# A two-helix minibinder against a DUF2796 protein

A glutamate stands on a β-strand of our target, a DUF2796 domain-containing protein from Hyphomicrobiaceae, offering its charge to any binder that lies across the site. Around it are more strands, a few loops and a short helix.

The target sequence: MFTGLAAAIFVLVSPAAADEAQHRQLGPHVHGQGTLDIAIEGKKISMELVAPGMDIVGFEHIATTDAQKEAVEKAKAKLTDVLSVFKLPAAANCKADAANVESRKETHHPGDKDDDDDDKPGAPQHSEFHATYTITCDAPESVTGMETVYFTNFAGAQLLNVNVTTSKGQTQAQMTRAKPTLDLAGVM

The starting binder: NIEELQREIARYRLYIAIAKLYLLIFKEQGGGSPPAKIAYYEKLLEEYQREHAKVEEEYEREKAAQQQ

Computed backbone of the complex, before any changes:
């Protein structure tokens, strides 16, 4: 059915990443480290999660065995249930409108100095998990924090670098296995 | 496929939201943001909105094509 769609995909760079691309690498190439971008606009919360395959399923290559493929599908199912993984205050009365989770090939970082040998046929392909979420909250002013079971669900994950943008400002924070919480009061 | 189009729509919606919020912050807070930075994000927002509309149209065409 997809007869005209060219394989050339427009590479989409987040506005936060575009602002910072001048100074550092993009994407989650460090084991144990993922990114979570959050935008809060009125009653709508939009999120994007990018994490290495190692963090989520315990291996970094494209799944080849039935057991590895099953692990990928179980991880996708967990990540699809967004409000069970990234818990918002009950007072906000939130619902998930959409969740889209994919395991895909990792994009190379700019500035990888030894690229000429690493892209040979037969070289290992690293995987990453990519998720997007849309959430509507009846009382968004009550979204003063987040608690997550991300690190409990995904044993390889150690750190999420979080970027939050709201009408009041932006902030950068970290959630970790030792402190799996995010304080949003200052930007709500 | 339809799932890929849905993922792209969601990504564009997120990026549009972030760009709008950045522009709001840069314009209202006035914290020394240069006019060139504001113009960059205004152009980026227009590009995101245009591409988002294209992907939504393609999604609707694919969805309609799957119906009996």
């Amino acid at each position: 059915m997809f007869t005209g769609l060219a394989a050339a995909i427009f590479v989409l760079v987040s506005p936060a990443a575009a602002d910072e691309a001048q100074h550092r690498q993009l994407g989650p190439h460090v084991h144990g480290q993922g990114t979570l971008d959050i935008a809060i606009e009125g009653k709508k919360i939009s999120m994007e999660l990018v994490a290495p395959g190692m963090d989520i399923v315990g291996f970094e290559h494209i799944a080849t065995t039935d057991a590895q493929k099953e692990a990928v599908e179980k991880a996708k199912a967990k990540l699809t249930d967004v409000l069970s993984v990234f818990k918002l205050p009950a007072a906000a009365n939130c619902k998930a409108d959409a969740a889209n989770v994919e395991s895909r090939k990792e994009t190379h970082h700019p500035g990888d100095k030894d690229d000429d040998d690493d892209d040979k046929p037969g070289a290992p392909q690293h995987s990453e998990f990519h998720a997007t979420y849309t959430i509507t909250c009846d009382a968004p002013e009550s979204v003063t924090g987040m608690e997550t079971v991300y690190f409990t669900n995904f044993a390889g994950a150690q750190l999420l670098n979080v970027n939050v943008t709201t009408s009041k400002g932006q902030t950068q924070a970290q959630m970790t296995r030792a402190k799996p919480t995010l304080d949003l009061a200052g930007v709500m | 496929n339809i799932e890929e189009l849905q993922r792209e729509i969601a990504r564009y919606r997120l990026y549009i939201a972030i760009a709008k919020l950045y522009l709001l912050i840069f314009k209202e807070q006035g914290g020394g943001s240069p006019p060139a930075k504001i113009a960059y994000y205004e152009k980026l927002l227009e590009e995101y909105q245009r591409e988002h509309a294209k992907v939504e149209e393609e999604y609707e065409r694919e969805k309609a094509a799957q119906q009996q």

Every structure here is a computer model, and every binding outcome is a prediction from such models, with nothing measured.

That glutamate is target Glu48. The binder's first helix meets it with Arg11, Leu14 and Tyr15, while the second helix reaches target Pro15 and Asp19. Swaps always name binder residues, and each candidate is compared with the baseline, the best design so far.

## The first helix and its neighbors

Ile18 rests on target Pro15, Leu21 on target Thr165 to Ser167, and Tyr48 on target Leu12 and Pro15, with a hydrogen bond to the target's Val13 backbone. What does Ile18→Met + Leu21→Ala + Tyr48→Asp do to binding? Predicted binding weakens, and no reliable placement emerges. Alanine and aspartate probably give up useful nonpolar surface, though the three swaps cannot be separated.

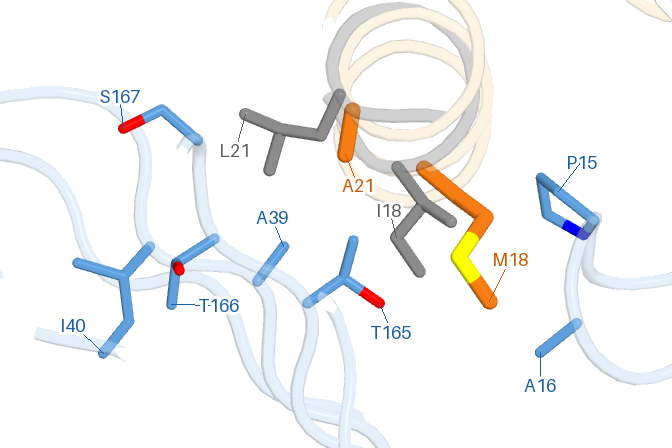
Ile18→Met and Leu21→Ala overlaid on the baseline pose near target Pro15 and Thr165 to Ser167, with old side chains gray, new ones orange and target residues blue. Here and below, any dashes link polar atoms that lie close in one sampled model; the text goes by what most predictions agree on, which may be fewer bonds.

Asn1 has no lasting contact, and Ala10 sits against target Thr132. Is Asn1→Gly + Ala10→Val enhancing, neutral or detrimental? Detrimental, by prediction, and the binder's position becomes uncertain. A branched valine may be too bulky where the helix passes so near the strand.

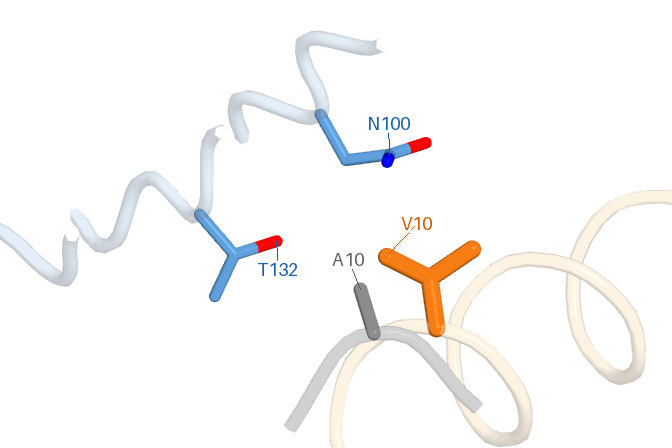
Ala10→Val beside target Asn100 and Thr132.

Leu14 covers target Ser46 to Glu48, Tyr22 meets target Pro15, Ala16, Thr165 and Gln170, and Ile25 touches target Gly169. Is Leu14→Arg + Tyr22→Leu + Ile25→Arg deleterious? Yes, severely so in the model, which finds no convincing complex. Burying arginine's charge in leucine's place could be costly, as could losing the tyrosine ring.

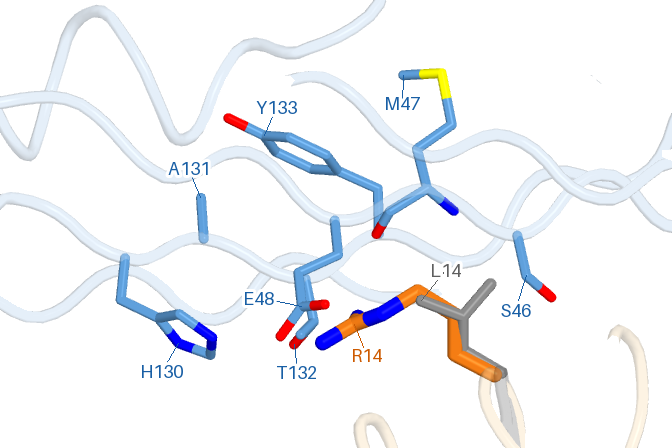
Leu14→Arg overlaid on the baseline pose near target Ser46 to Glu48 and Thr132.

Ile18 leans on target Pro15, while Pro34 lies in a loop without steady contact. What follows from Ile18→Trp + Pro34→Ser? Computed binding becomes much weaker, with no dependable pose. Tryptophan may overfill the space, and serine may loosen the loop.

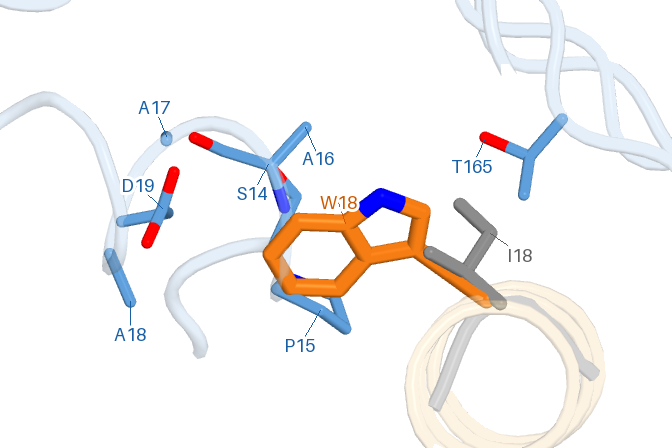
Ile18→Trp overlaid on the baseline pose near target Ser14 to Asp19 and Thr165.

## The strands around target Asn100

Gln6 grazes target Asn100, while Arg7 lies against it and forms a salt bridge with target Glu102. How would you classify Gln6→Glu + Arg7→Gln? Strongly enhancing, the prediction says, and both swaps enter the baseline.

Glu6 still only brushes the target. Gln7 hydrogen-bonds to the target's Asn100 and His130 backbones and its Asn100 and Arg104 side chains, and touches target Glu102 and Thr132. An amide both donates and accepts hydrogen bonds, and brings no positive charge toward target Arg104. That probably outweighs the lost salt bridge and Tyr22's lost contact with target Pro15, although neither swap is tried alone.

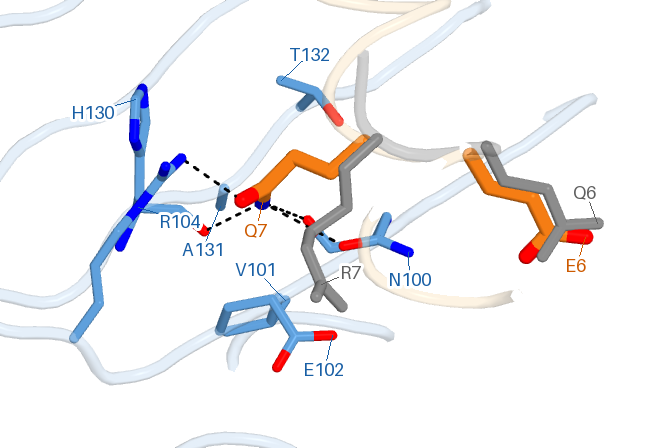
Arg7→Gln and Gln6→Glu near target Asn100, Glu102, Arg104 and His130.

## The middle of the site and its rim

Leu14 now also reaches target Ala39, Ile25 touches target Gly169, and Tyr41 hydrogen-bonds to target Asp19. Does Leu14→Lys + Ile25→Tyr + Tyr41→Lys harm binding? Yes, the predicted harm is large, and the binder finds no clear seat. Lysine could pair with nearby acids in principle, but seems a poor substitute for the close fit of leucine or tyrosine.

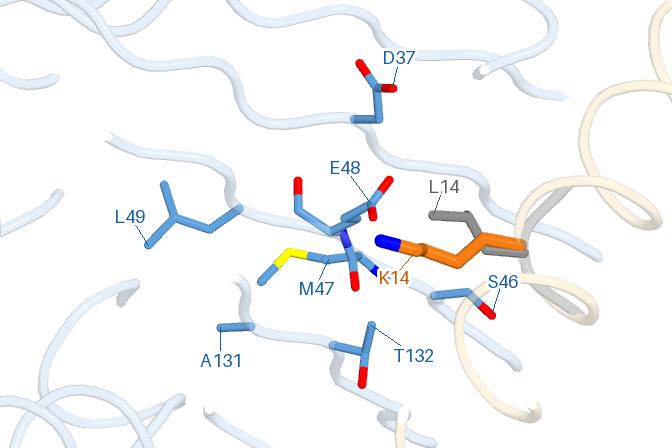
Leu14→Lys overlaid on the baseline pose near target Asp37 and Ser46 to Glu48.

Tyr15 spans target Leu12 to Pro15 and hydrogen-bonds to target Glu48, and Tyr48 lines the same stretch of loop. What is the consequence of Tyr15→Lys + Tyr48→Ala? Modelled binding falls sharply. Neither new residue holds a contact and the binder shifts. Ile18 gains target Thr165, but Tyr12 leaves target Leu12 and Gln7 loses its bond to target Arg104. The two rings likely hold that loop together.

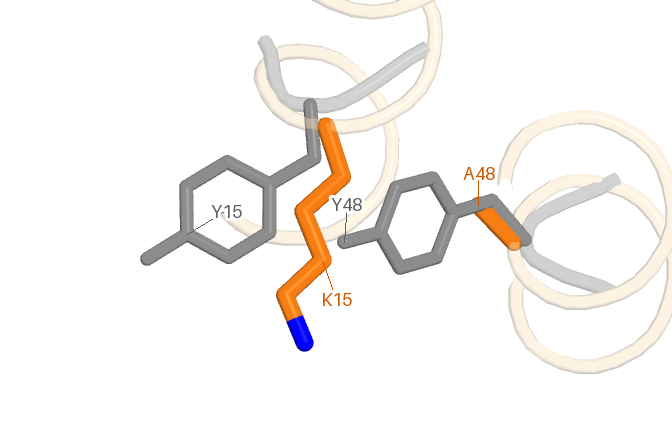
Tyr15→Lys and Tyr48→Ala, with the old binder overlaid on the new pose and no target residue near enough to draw.

Ala17 touches target Glu41, and Leu44 skims target Ala18. Is Ala17→Val + Leu44→Met helpful, neutral or harmful? Very harmful, as computed. Val17 keeps its partner and Met44 has none, small differences that do not explain so large a drop.

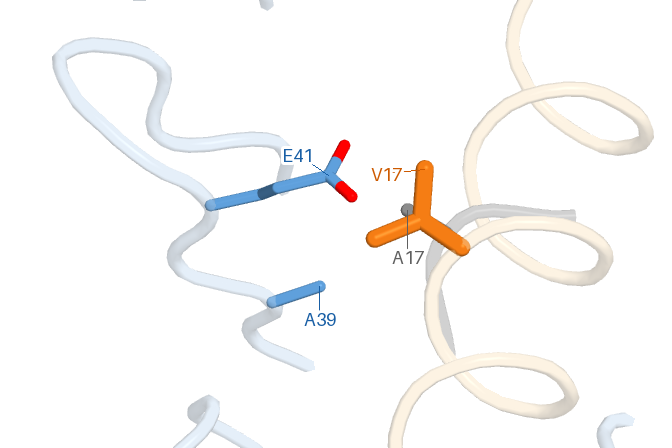
Ala17→Val beside target Ala39 and Glu41.

Leu14 sits on the central strands, and Leu21 between target Glu41 and Thr165 to Ser167. Is Leu14→Val + Leu21→Tyr deleterious? Yes, heavily, with no trustworthy pose predicted. Valine may fall short at one site while tyrosine crowds the other.

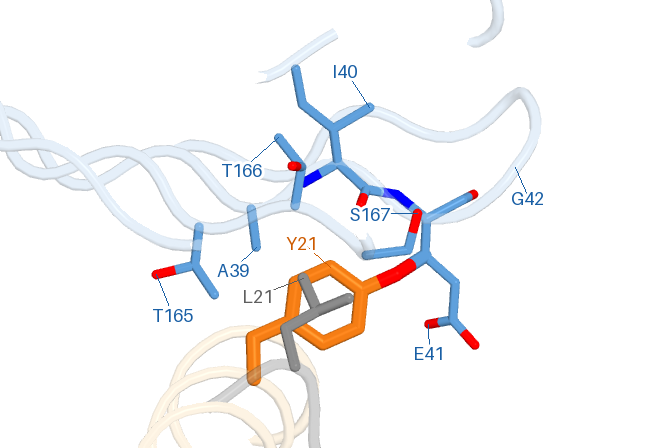
Leu21→Tyr near target Glu41 and Thr165 to Ser167.

Tyr12 lies on target Leu12, and Ile18 on target Pro15. How does binding respond to Tyr12→Asp + Ile18→Val? It is expected to weaken. Asp12 only grazes target Phe10, and Val18 target Ala39 and Thr165. The binder moves, and Leu14 and Tyr15 shed contacts, suggesting that the smaller residues leave the helix less supported.

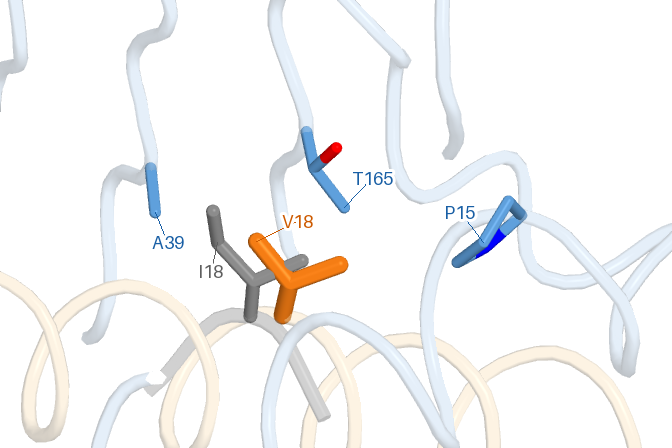
Ile18→Val among target Pro15, Ala39 and Thr165.

Tyr15 bridges the target's Leu12 loop and Glu48, whereas Phe26 and Glu47 have no regular partner. Which class fits Tyr15→Val + Phe26→Lys + Glu47→Phe? Strongly detrimental in the prediction, which leaves the pose unresolved. Valine lacks the ring and the hydroxyl, a plausible cause, though the other swaps might disturb the binder's fold.

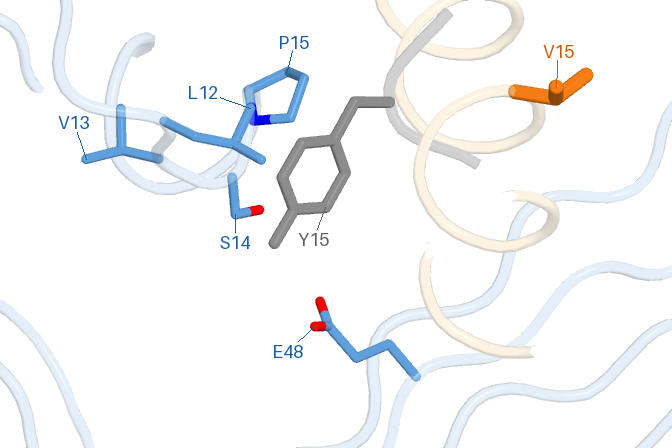
Tyr15→Val overlaid on the baseline pose near target Leu12 to Pro15 and Glu48.

Leu14 meets target Ala39 and Ser46 to Glu48, Leu21 meets target Glu41 and Thr165 to Ser167, and Glu46 has no steady contact. Does Leu14→Ile + Leu21→Ala + Glu46→Ala hurt? Yes, predicted binding is far weaker and no placement is secure. Isoleucine branches closer to the backbone, so leucine's shape may matter, but shrinking Leu21 could equally be responsible.

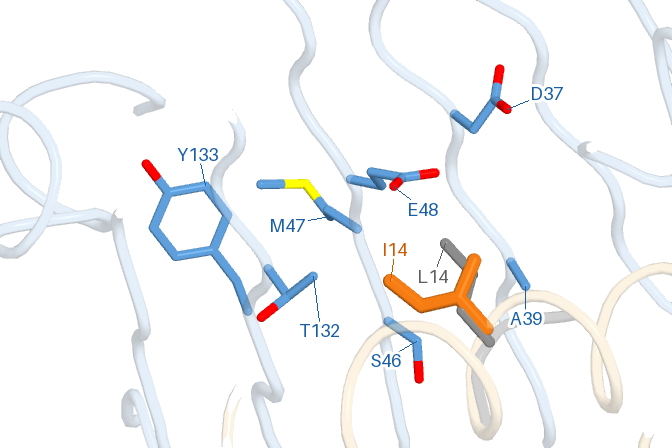
Leu14→Ile overlaid on the baseline pose near target Ala39, Ser46 to Glu48 and Thr132.

Glu4 brushes target Glu102, and Ile18 contacts target Pro15. What comes of Glu4→Gln + Ile18→Val? Much weaker binding is predicted. Gln4 has no lasting contact, and Val18 just reaches target Ala39. The binder shifts, costing Gln7 and Tyr12 contacts. Both valine candidates lose target Pro15 at this position, hinting that isoleucine's extra carbon matters.

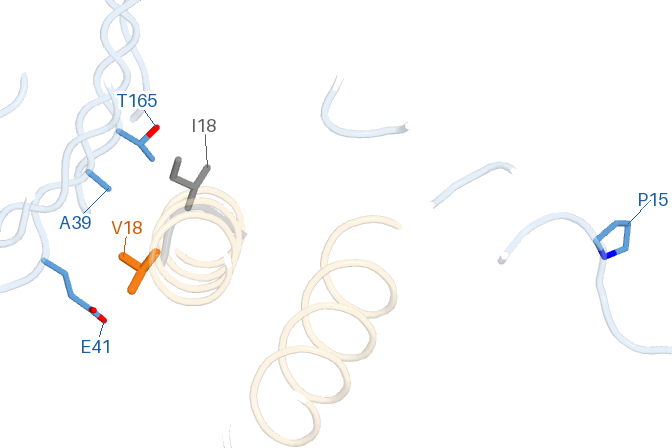
Ile18→Val near target Pro15, Ala39, Glu41 and Thr165.

## The second helix and the ends of the first

Tyr12 covers target Leu12, and Tyr41 bonds to both the backbone and side chain of target Asp19. Is Tyr12→Arg + Tyr41→Arg enhancing, neutral or detrimental? Markedly detrimental in the model, with no credible docking. Even beside an aspartate, a flexible cation may not replace an aromatic ring.

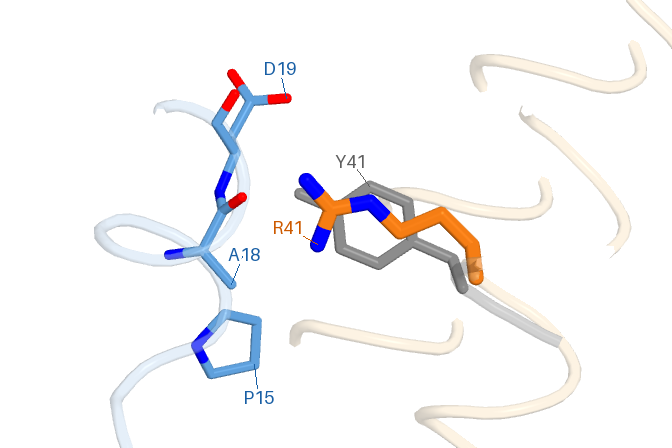
Tyr41→Arg overlaid on the baseline pose near target Pro15, Ala18 and Asp19.

Glu6 skims target Asn100, Leu44 skims target Ala18, and Glu47 holds no contact. Is Glu6→Leu + Leu44→Phe + Glu47→Leu deleterious? Yes, the computed loss is large. Phe44 gains target Pro15, and the leucines add nothing. Meanwhile Gln7 loses target Glu102 and its bonds to target Arg104 and the Asn100 backbone, which may matter more than the new contact.

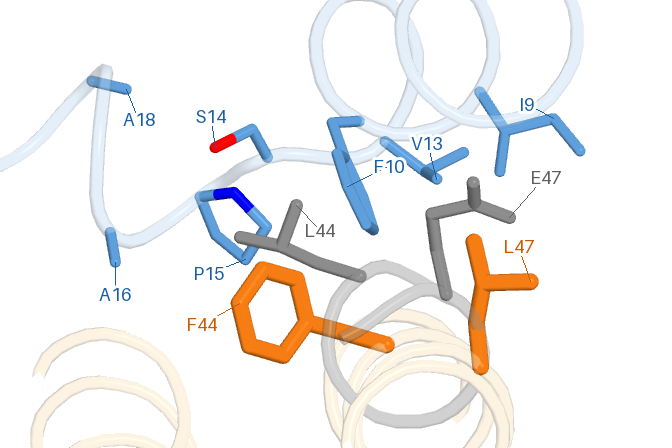
Leu44→Phe and Glu47→Leu near target Phe10, Pro15 and Ala18.

Glu3 hydrogen-bonds through its backbone to target Asn100, and Gln29 grazes target Lys168. What does Glu3→Leu + Gln29→Arg do? Expected binding drops steeply. Both new residues make only glancing contact, and the binder shifts. Tyr22 gains a bond to target Gln170, but Leu14 and Tyr15 lose contacts, so changes at the ends apparently unsettle the middle.

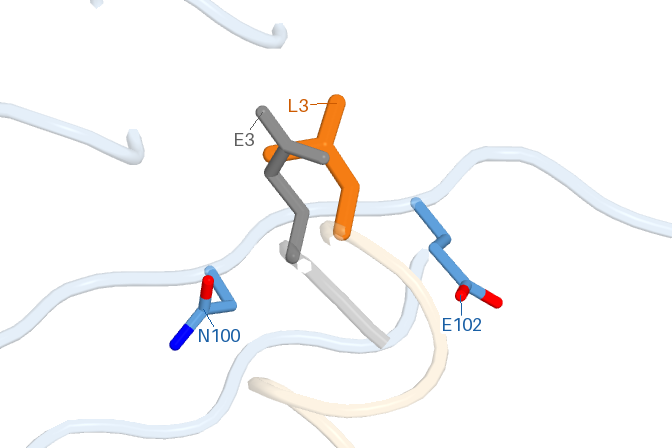
Glu3→Leu beside target Asn100 and Glu102.

Glu3 has that backbone bond, Ile25 touches target Gly169, and Lys37 forms a salt bridge with target Asp19. How would you class Glu3→Pro + Ile25→Asn + Lys37→Arg? Enhancing, according to the model, and all three join the baseline.

Pro3 keeps the backbone bond and Arg37 the salt bridge. Asn25 retains target Gly169 and adds hydrogen bonds to the target's Thr166 backbone and Gln170. A short amide seems to suit this polar turn, where the larger arginine and tyrosine appear in losing candidates. Proline may also steady the start of the helix, so the credit stays shared.

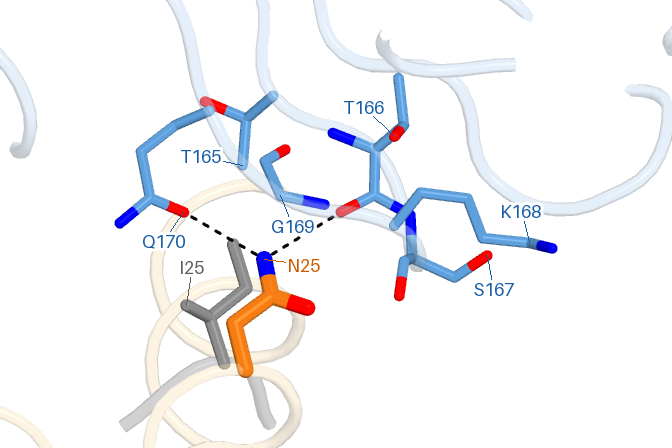
Ile25→Asn beside target Thr165 to Gln170.

## Beside target Thr165

Ile18 now touches target Pro15 and Thr165, and Leu21 touches target Glu41 and Thr165 to Ser167. Is Ile18→Gln + Leu21→Met bad for binding? Yes, it is predicted to be far worse. Gln18 makes only faint contacts, Met21 slides toward target Gly169 and Gln170, and the binder moves. Glu6 and Arg11 gain hydrogen bonds, but Gln7 loses those to target Asn100. The original pair probably helps keep the helix in register.

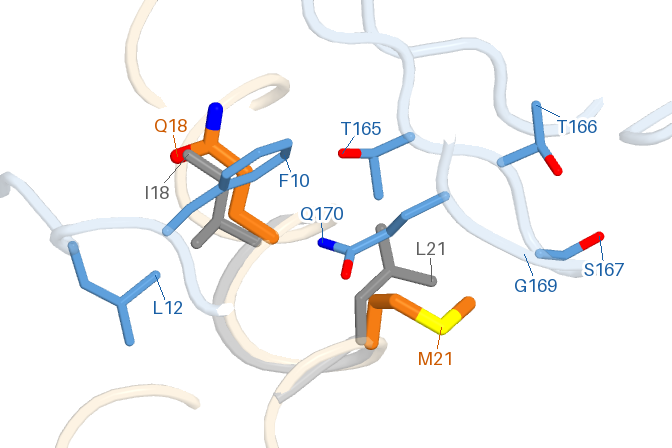
Leu21→Met and Ile18→Gln near target Thr165 to Ser167 and Gln170, with the old binder overlaid on the new pose.

## What the target asks of a binder

The best design carries Glu3→Pro + Gln6→Glu + Arg7→Gln + Ile25→Asn + Lys37→Arg. Its modelled interface is confident, and its predicted binding far exceeds that of the start.

Its sequence: NIPELEQEIARYRLYIAIAKLYLLNFKEQGGGSPPARIAYYEKLLEEYQREHAKVEEEYEREKAAQQQ

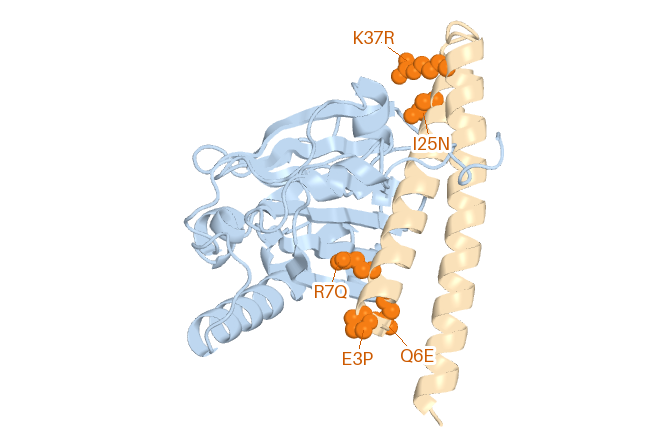
The final complex, with the target pale blue, the binder pale orange and side chains that differ from the start as orange spheres.

The predictions favor a closely fitted nonpolar middle: Leu14 over target Ser46 to Glu48, Ile18 between target Pro15 and Thr165, and Leu21 against target Thr165 to Ser167. They favor keeping alanine at binder positions 10 and 17, and tyrosine at 12, 15, 22, 41 and 48, mostly along the target's Leu12 to Asp19 stretch.

At the ends of the first helix they favor amides, with Gln7 among target Asn100, Arg104 and His130, and Asn25 at target Thr166 and Gln170. Salt bridges complete the modelled interface, joining binder Glu8, Arg11 and Arg37 to target Arg104, Glu48 and Asp19 respectively.

The predictions discourage putting charge in the middle, trading away the tyrosines, or reshaping the central side chains even modestly. Since every candidate combines swaps, these preferences are inferred from patterns, and no single swap's effect is established.